# Mutating an antibody Fv against an ester cyclase

The target is an ester cyclase from Alteromonadaceae: MNRPTIRLIKLKSLNVDIVNRLINDVINQGNYHIIKDIVDNDYVYQAGEISFVGRDALEDLLRTYKATFPDLHISVIEQISTEDRVVTRGRLTGTQMGSYLDIPASGKQVNVDVAIFSSIRNGKIAKEFEIIDELTMCRQLGVNV

The starting Fv, with its heavy (H:) and light (L:) chains each numbered sequentially: VH: EVQLQQSGPELVKPGASVKMSCKASGYTGNYDNSHWVKQKPGQGLEWIGYIRMYNGYTKYNEKFKGKATLTSDKSSSTAYMELSSLTSEDSAVYYCARQNPMKYWGQGTLVTVSA VL: DIVMTQSPATLSVTPGDRVSLSCRASQSVGEFVHWYRQKSHESPRLLIKYASTLLSGIPSRFSGSGSGSDFTLSINSVEPEDVGVYYCQNSFNSTPTFGSGTKLEIK

Modelled complex:
Amino acid sequence: MNRPTIRLIKLKSLNVDIVNRLINDVINQGNYHIIKDIVDNDYVYQAGEISFVGRDALEDLLRTYKATFPDLHISVIEQISTEDRVVTRGRLTGTQMGSYLDIPASGKQVNVDVAIFSSIRNGKIAKEFEIIDELTMCRQLGVNV
Amino acid sequence: EVQLQQSGPELVKPGASVKMSCKASGYTGNYDNSHWVKQKPGQGLEWIGYIRMYNGYTKYNEKFKGKATLTSDKSSSTAYMELSSLTSEDSAVYYCARQNPMKYWGQGTLVTVSA
Amino acid sequence: DIVMTQSPATLSVTPGDRVSLSCRASQSVGEFVHWYRQKSHESPRLLIKYASTLLSGIPSRFSGSGSGSDFTLSINSVEPEDVGVYYCQNSFNSTPTFGSGTKLEIK
Repeated sequence: MNRPTIRLIKLKSLNVDIVNRLINDVINQGNYHIIKDIVDNDYVYQAGEISFVGRDALEDLLRTYKATFPDLHISVIEQISTEDRVVTRGRLTGTQMGSYLDIPASGKQVNVDVAIFSSIRNGKIAKEFEIIDELTMCRQLGVNV
Repeated sequence: EVQLQQSGPELVKPGASVKMSCKASGYTGNYDNSHWVKQKPGQGLEWIGYIRMYNGYTKYNEKFKGKATLTSDKSSSTAYMELSSLTSEDSAVYYCARQNPMKYWGQGTLVTVSA
Repeated sequence: DIVMTQSPATLSVTPGDRVSLSCRASQSVGEFVHWYRQKSHESPRLLIKYASTLLSGIPSRFSGSGSGSDFTLSINSVEPEDVGVYYCQNSFNSTPTFGSGTKLEIK
């Protein structure tokens, strides 16, 4: 096995580990202090028409989701990695215990597909693009769409 | 560097309306609430409401429904507040603030209502 | 509506003193409490978010604690530039409410 091939395999593994720390340690377990170790300071997020910049804005988003869905959980279904990207197909579940996009707390459960495209730079997540099955989520929460 | 620039002070008569602005510069993205906060001289902070920049949803403190109207121009990152049917009780400094929690604050707009 | 009760209303101290400012919510708000300082003729400044997370650029002598309904902002050695009015604010249930403030002043 040549040296460049070994370095590429290690880099892909490191990229997957970084993304999985965000999913498991931060999103699923609420360990927000880890964000500074794995997310770039000038992190860029986009999902549909929603966008923001900054590590602090990501923490605020994730804390808001966790307050809305205290049992929020993303299960990883599959991941594809390159030297600078990780694509995650996941399942998002939770019980709505707080207001979500002005939908009052309902106690109803969500179970939807998500896809997260993460760009890695200098060992940290620098950018994410997310697709959430919002139509299914709204239907599960009892919102007419 | 994020900065919120509010419109200048207003001297107005009772019964009139006033519309003030809050423009964000150096701020990229649309996921946050643009909040408005009232402070009468020598008194504490009172939340008026927010407008969610990416979709225009508003939420008001019940005390300010009918008094305050929040609007926005997403393309210029500017939020507006209109106060109607002004009385002396509306004389105050009005702050805008962005993000949740409110990290960025404008310099305040002084509104003075006098006959 | 969640009422945020701050005490004391005024706190007069000597530089170097250790102080604690109290904030109580009328119901549990988890850790969704934030602390601001407002100096005379200035806009409020966010010091601490989510009960205990110190913002970048805020001196380490500031700290926050609490969860549920009882919250504390502490300054372990007060400096003259710390004078001002301190407000707690809840962000639970998407209807923010501020406490009445604690005025910190130097003797």

All structures here are computer models, and the binding outcomes are predictions drawn from them, not measurements.

Step 1. G to V at position L:30, in CDR-L1, is classed by the model as affinity-neutral. Neither glycine nor valine makes steady contact with the target, so the added bulk appears to have nothing to grip or disturb. The starting Fv remains the working design.

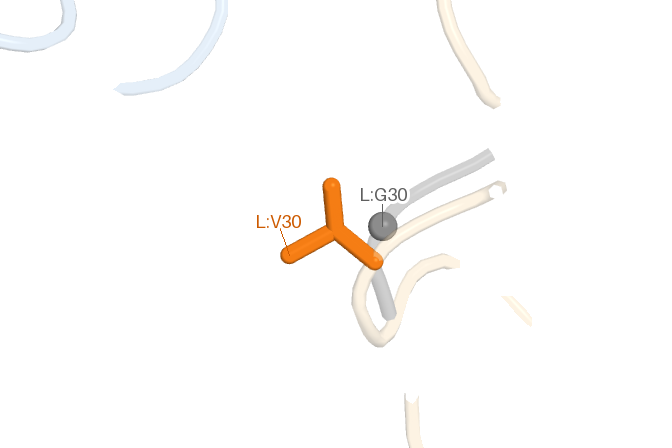
G to V at L:30, with the old side chain in gray, the new one in orange, and no target residue near enough to appear in blue. Only one of the repeated predictions is pictured each time, with dashes for its possible hydrogen bonds; the text follows the consensus of the predictions, so the two can differ.

Step 2. With R to L at position H:52, in CDR-H2, predicted affinity is far lower than the working design's. Arginine forms a salt bridge with D102 in a target loop, while the leucine variant cannot be placed on the target with confidence. A greasy side chain may be a poor neighbor for that acid, though the bridge alone need not explain the drop. H:R52 stays.

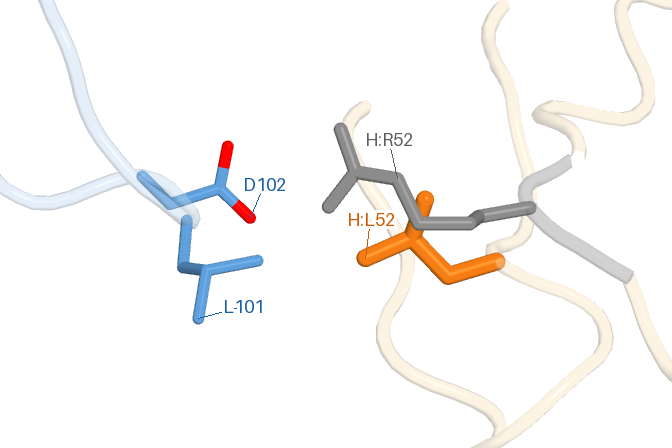
R to L at H:52, shown with target L101 and D102.

Step 3. F to Y at position L:32, in CDR-L1, is predicted to make a better binder than the working design. Phenylalanine rests against A67 on a target helix. Tyrosine keeps that contact, also packs against target R63, and hydrogen-bonds to the R63 backbone. The closer fit to the helix may account for the gain, although the hydrogen bond's share is uncertain. L:Y32 joins the working design.

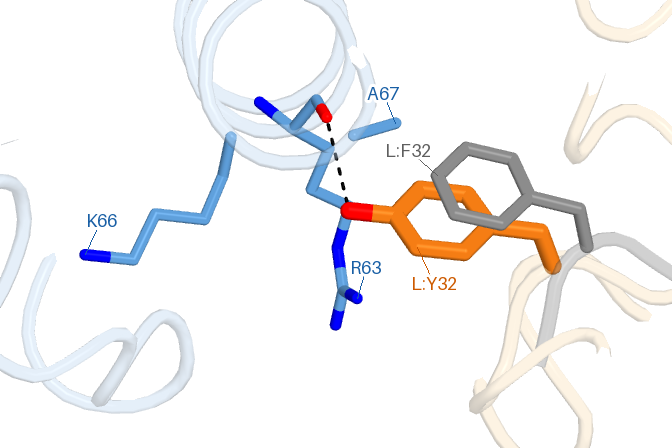
F to Y at L:32, shown with target R63, K66 and A67.

Step 4. After S to D at position L:52, in CDR-L2, the Fv is expected to bind about as readily as before. Neither residue has a lasting contact with the target, so the new charge probably just meets solvent. The mutation is not kept.

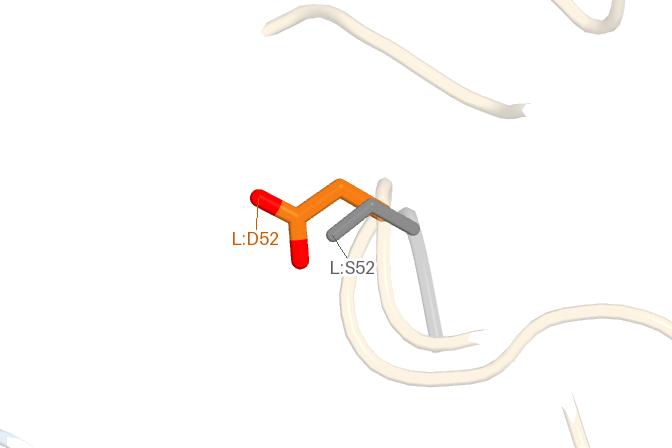
S to D at L:52, with no target residue close enough to draw.

Step 5. For Y to D at position H:54, in CDR-H2, the model expects binding to fall sharply. The tyrosine packs against I50 on a target strand, and with aspartate no reliable binding arrangement emerges. A short, charged side chain is poorly suited to covering an isoleucine, and it may also be repelled by the target's neighboring E49. H:Y54 stays.

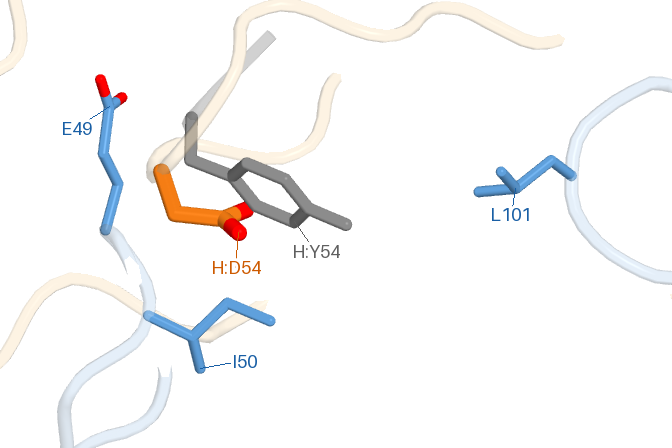
Y to D at H:54, shown with target E49, I50 and L101.

Step 6. Y to L at position L:50, in CDR-L2, is classed in the prediction as strongly affinity-reducing. Tyrosine does two jobs on the target helix, hydrogen-bonding to D60 and packing against R63. Leucine has neither the hydroxyl nor the flat ring, and the modeled complex becomes too uncertain to read. Either loss could be responsible, and the working design keeps its tyrosine.

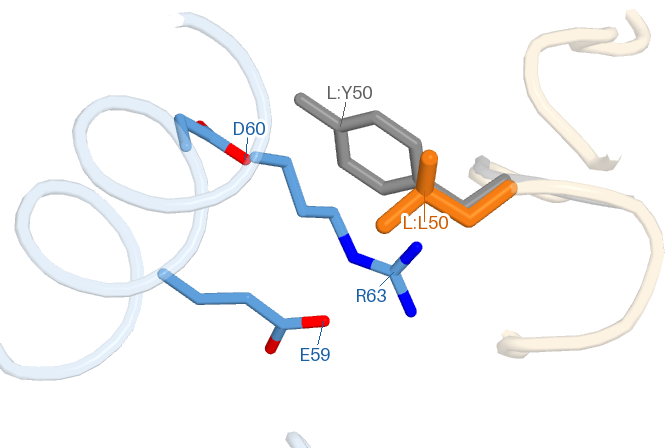
Y to L at L:50, with the variant laid onto the earlier design's pose beside target E59, D60 and R63.

Step 7. With Y to F at position L:50, computed affinity is far below that of the working design. Phenylalanine retains the ring and removes only the hydroxyl, yet it too leaves the model without a convincing complex. Taken with the leucine result, this points to the hydrogen bond with target D60 as something hydrophobic bulk cannot replace. L:Y50 stays.

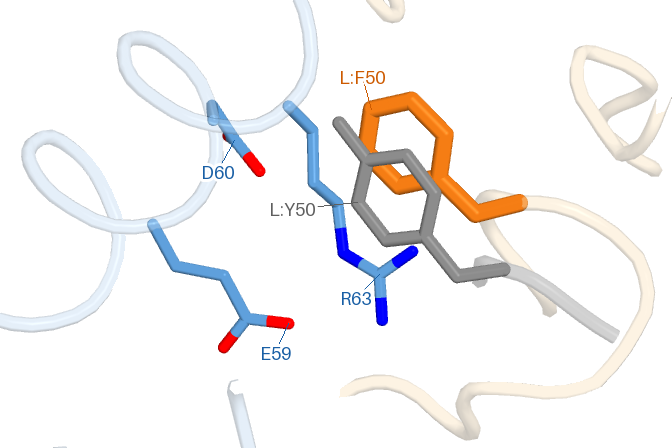
Y to F at L:50, shown with target E59, D60 and R63.

Step 8. Against the working design, Q to R at position H:99, in CDR-H3, is predicted to give a better binder. Glutamine only grazes target D60. Arginine forms salt bridges with both D56 and D60 and packs against A57, while L:Y50 gains a contact with target E59. The two aspartates sit about one helical turn apart, so a long side chain with a broad, positive tip can reach both, which plausibly explains the improvement. H:R99 is carried forward alongside L:Y32.

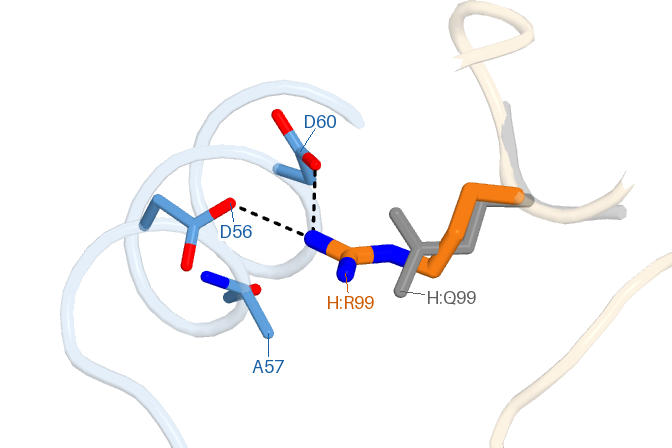
Q to R at H:99, shown with target D56, A57 and D60.

Step 9. After N to D at position L:93, in CDR-L3, the Fv is expected to bind less readily. Asparagine brushes G98 in a target loop, and aspartate holds no steady contact. So faint a touch hardly explains the decline, though a negative charge may be unwelcome near this acidic site. L:N93 stays.

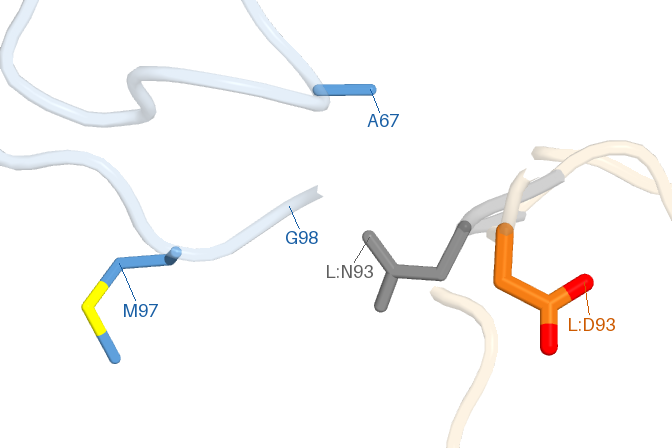
N to D at L:93, shown with target A67, M97 and G98.

Step 10. For L to M at position L:55, in CDR-L2, the model expects binding to hold roughly level. One hydrophobic side chain replaces another, and neither consistently engages the target. The working design is unchanged.

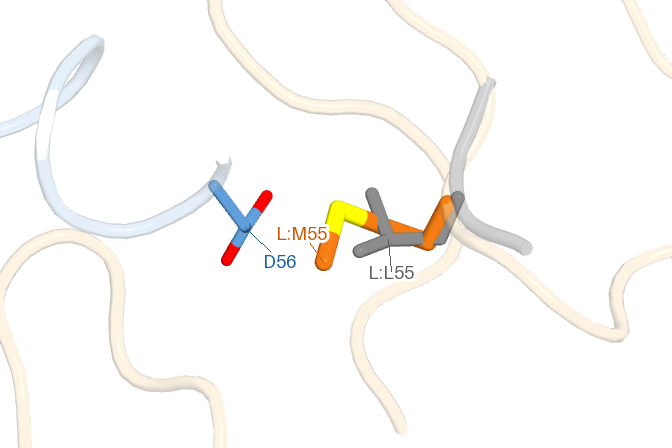
L to M at L:55, shown with target D56.

Step 11. K to R at position H:103, in CDR-H3, is predicted to be affinity-neutral. Lysine makes a salt bridge with target D56, whereas arginine settles on no partner. The bridge may be dispensable because H:R99 already engages D56, or because the positive charge still helps from a distance. H:K103 stays.

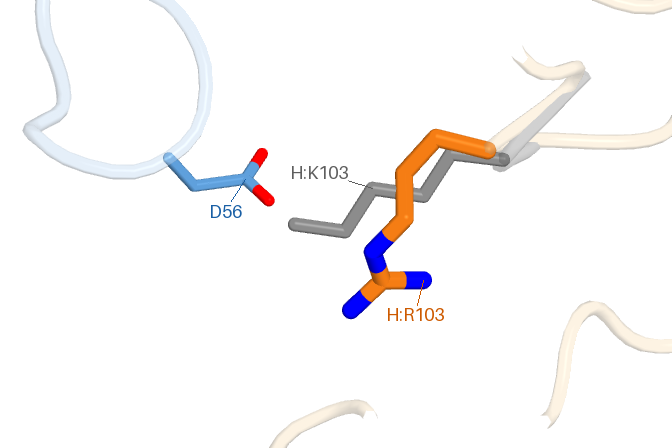
K to R at H:103, shown with target D56.

Step 12. With Y to M at position L:32, modeled affinity is about the same as the working design's. By now the tyrosine packs against target R63 and A67 and hydrogen-bonds to the backbone of both, while methionine only skims them. The contacts do not explain the tie, which cautions against crediting step 3 to hydrogen bonding alone. L:Y32 is retained.

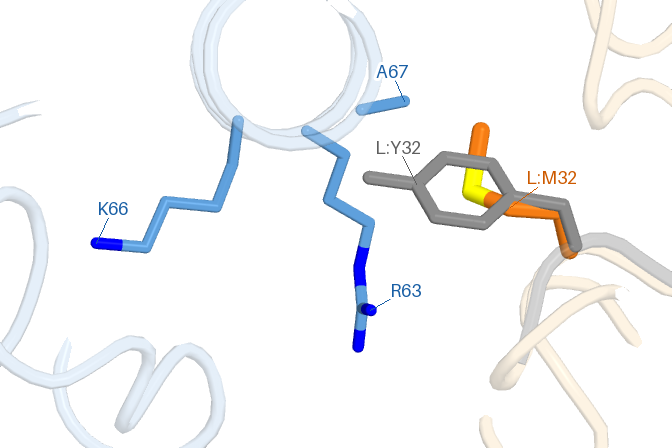
Y to M at L:32, shown with target R63, K66 and A67.

Step 13. R to K at position H:52 is predicted to leave binding essentially unchanged. In the current working design, the arginine no longer holds steadily to target D102, and lysine restores that salt bridge without evident benefit. Set beside step 2, this suggests that having a polar, positive side chain here matters more than the particular bridge. H:R52 stays.

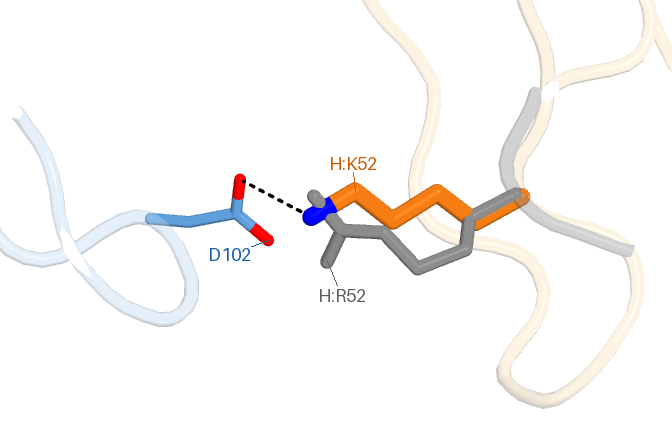
R to K at H:52, shown with target D102.

Step 14. After K to F at position L:49, in the framework next to CDR-L2, the Fv is expected to bind far less readily. Lysine forms a salt bridge with target D60, while phenylalanine makes only glancing contact with E59. The adjacent L:Y50 also loses its packing against target E59 and D60. The ring probably both deprives the acidic patch of a countercharge and unsettles an important neighbor. L:K49 stays.

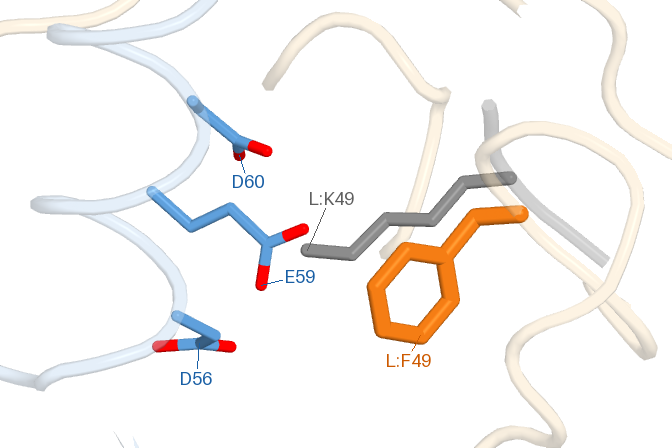
K to F at L:49, shown with target D56, E59 and D60.

The best design overall carries F to Y at L:32 and Q to R at H:99. It is predicted to bind far better than the starting Fv, with moderate confidence in the modeled interface.

Its sequence is: VH: EVQLQQSGPELVKPGASVKMSCKASGYTGNYDNSHWVKQKPGQGLEWIGYIRMYNGYTKYNEKFKGKATLTSDKSSSTAYMELSSLTSEDSAVYYCARRNPMKYWGQGTLVTVSA VL: DIVMTQSPATLSVTPGDRVSLSCRASQSVGEYVHWYRQKSHESPRLLIKYASTLLSGIPSRFSGSGSGSDFTLSINSVEPEDVGVYYCQNSFNSTPTFGSGTKLEIK

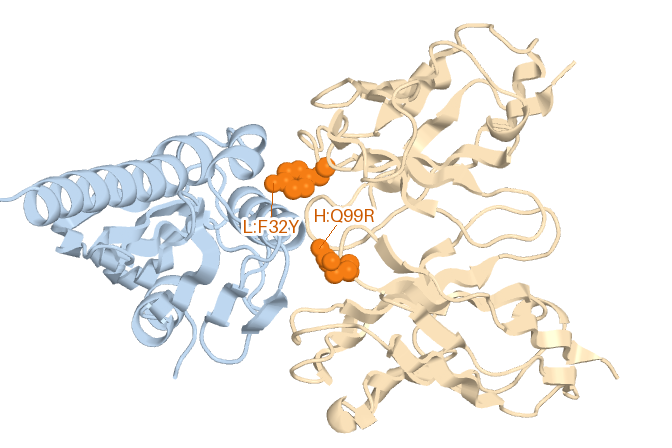
The final complex, with the target in pale blue, the binder in pale orange, and the side chains changed from the start as orange spheres.

For this target, the predictions favor positive charge around the helical acids D56 and D60, supplied by arginine at H:99 and lysine at L:49, with either lysine or arginine at H:103. They favor tyrosine at L:50, whose hydroxyl reaches target D60. Farther along the helix, tyrosine at L:32 fits target R63 and A67, though methionine does about as well. L:E31 also pairs with target R63, but its contribution is untested.

On the target strand, the models favor keeping the aromatic H:Y54 against I50. H:T28, H:N30 and H:Y31 add packing and backbone hydrogen bonds there, and H:Y57 rests against D102 in the target loop, but none of these is varied. Near that loop, H:52 accepts arginine or lysine.

The predictions argue against purely hydrophobic replacements at H:52, L:49 and L:50, and against aspartate at H:54 or L:93. The mutations tried at L:30, L:52 and L:55, which lack steady target contacts, offer no expected gain.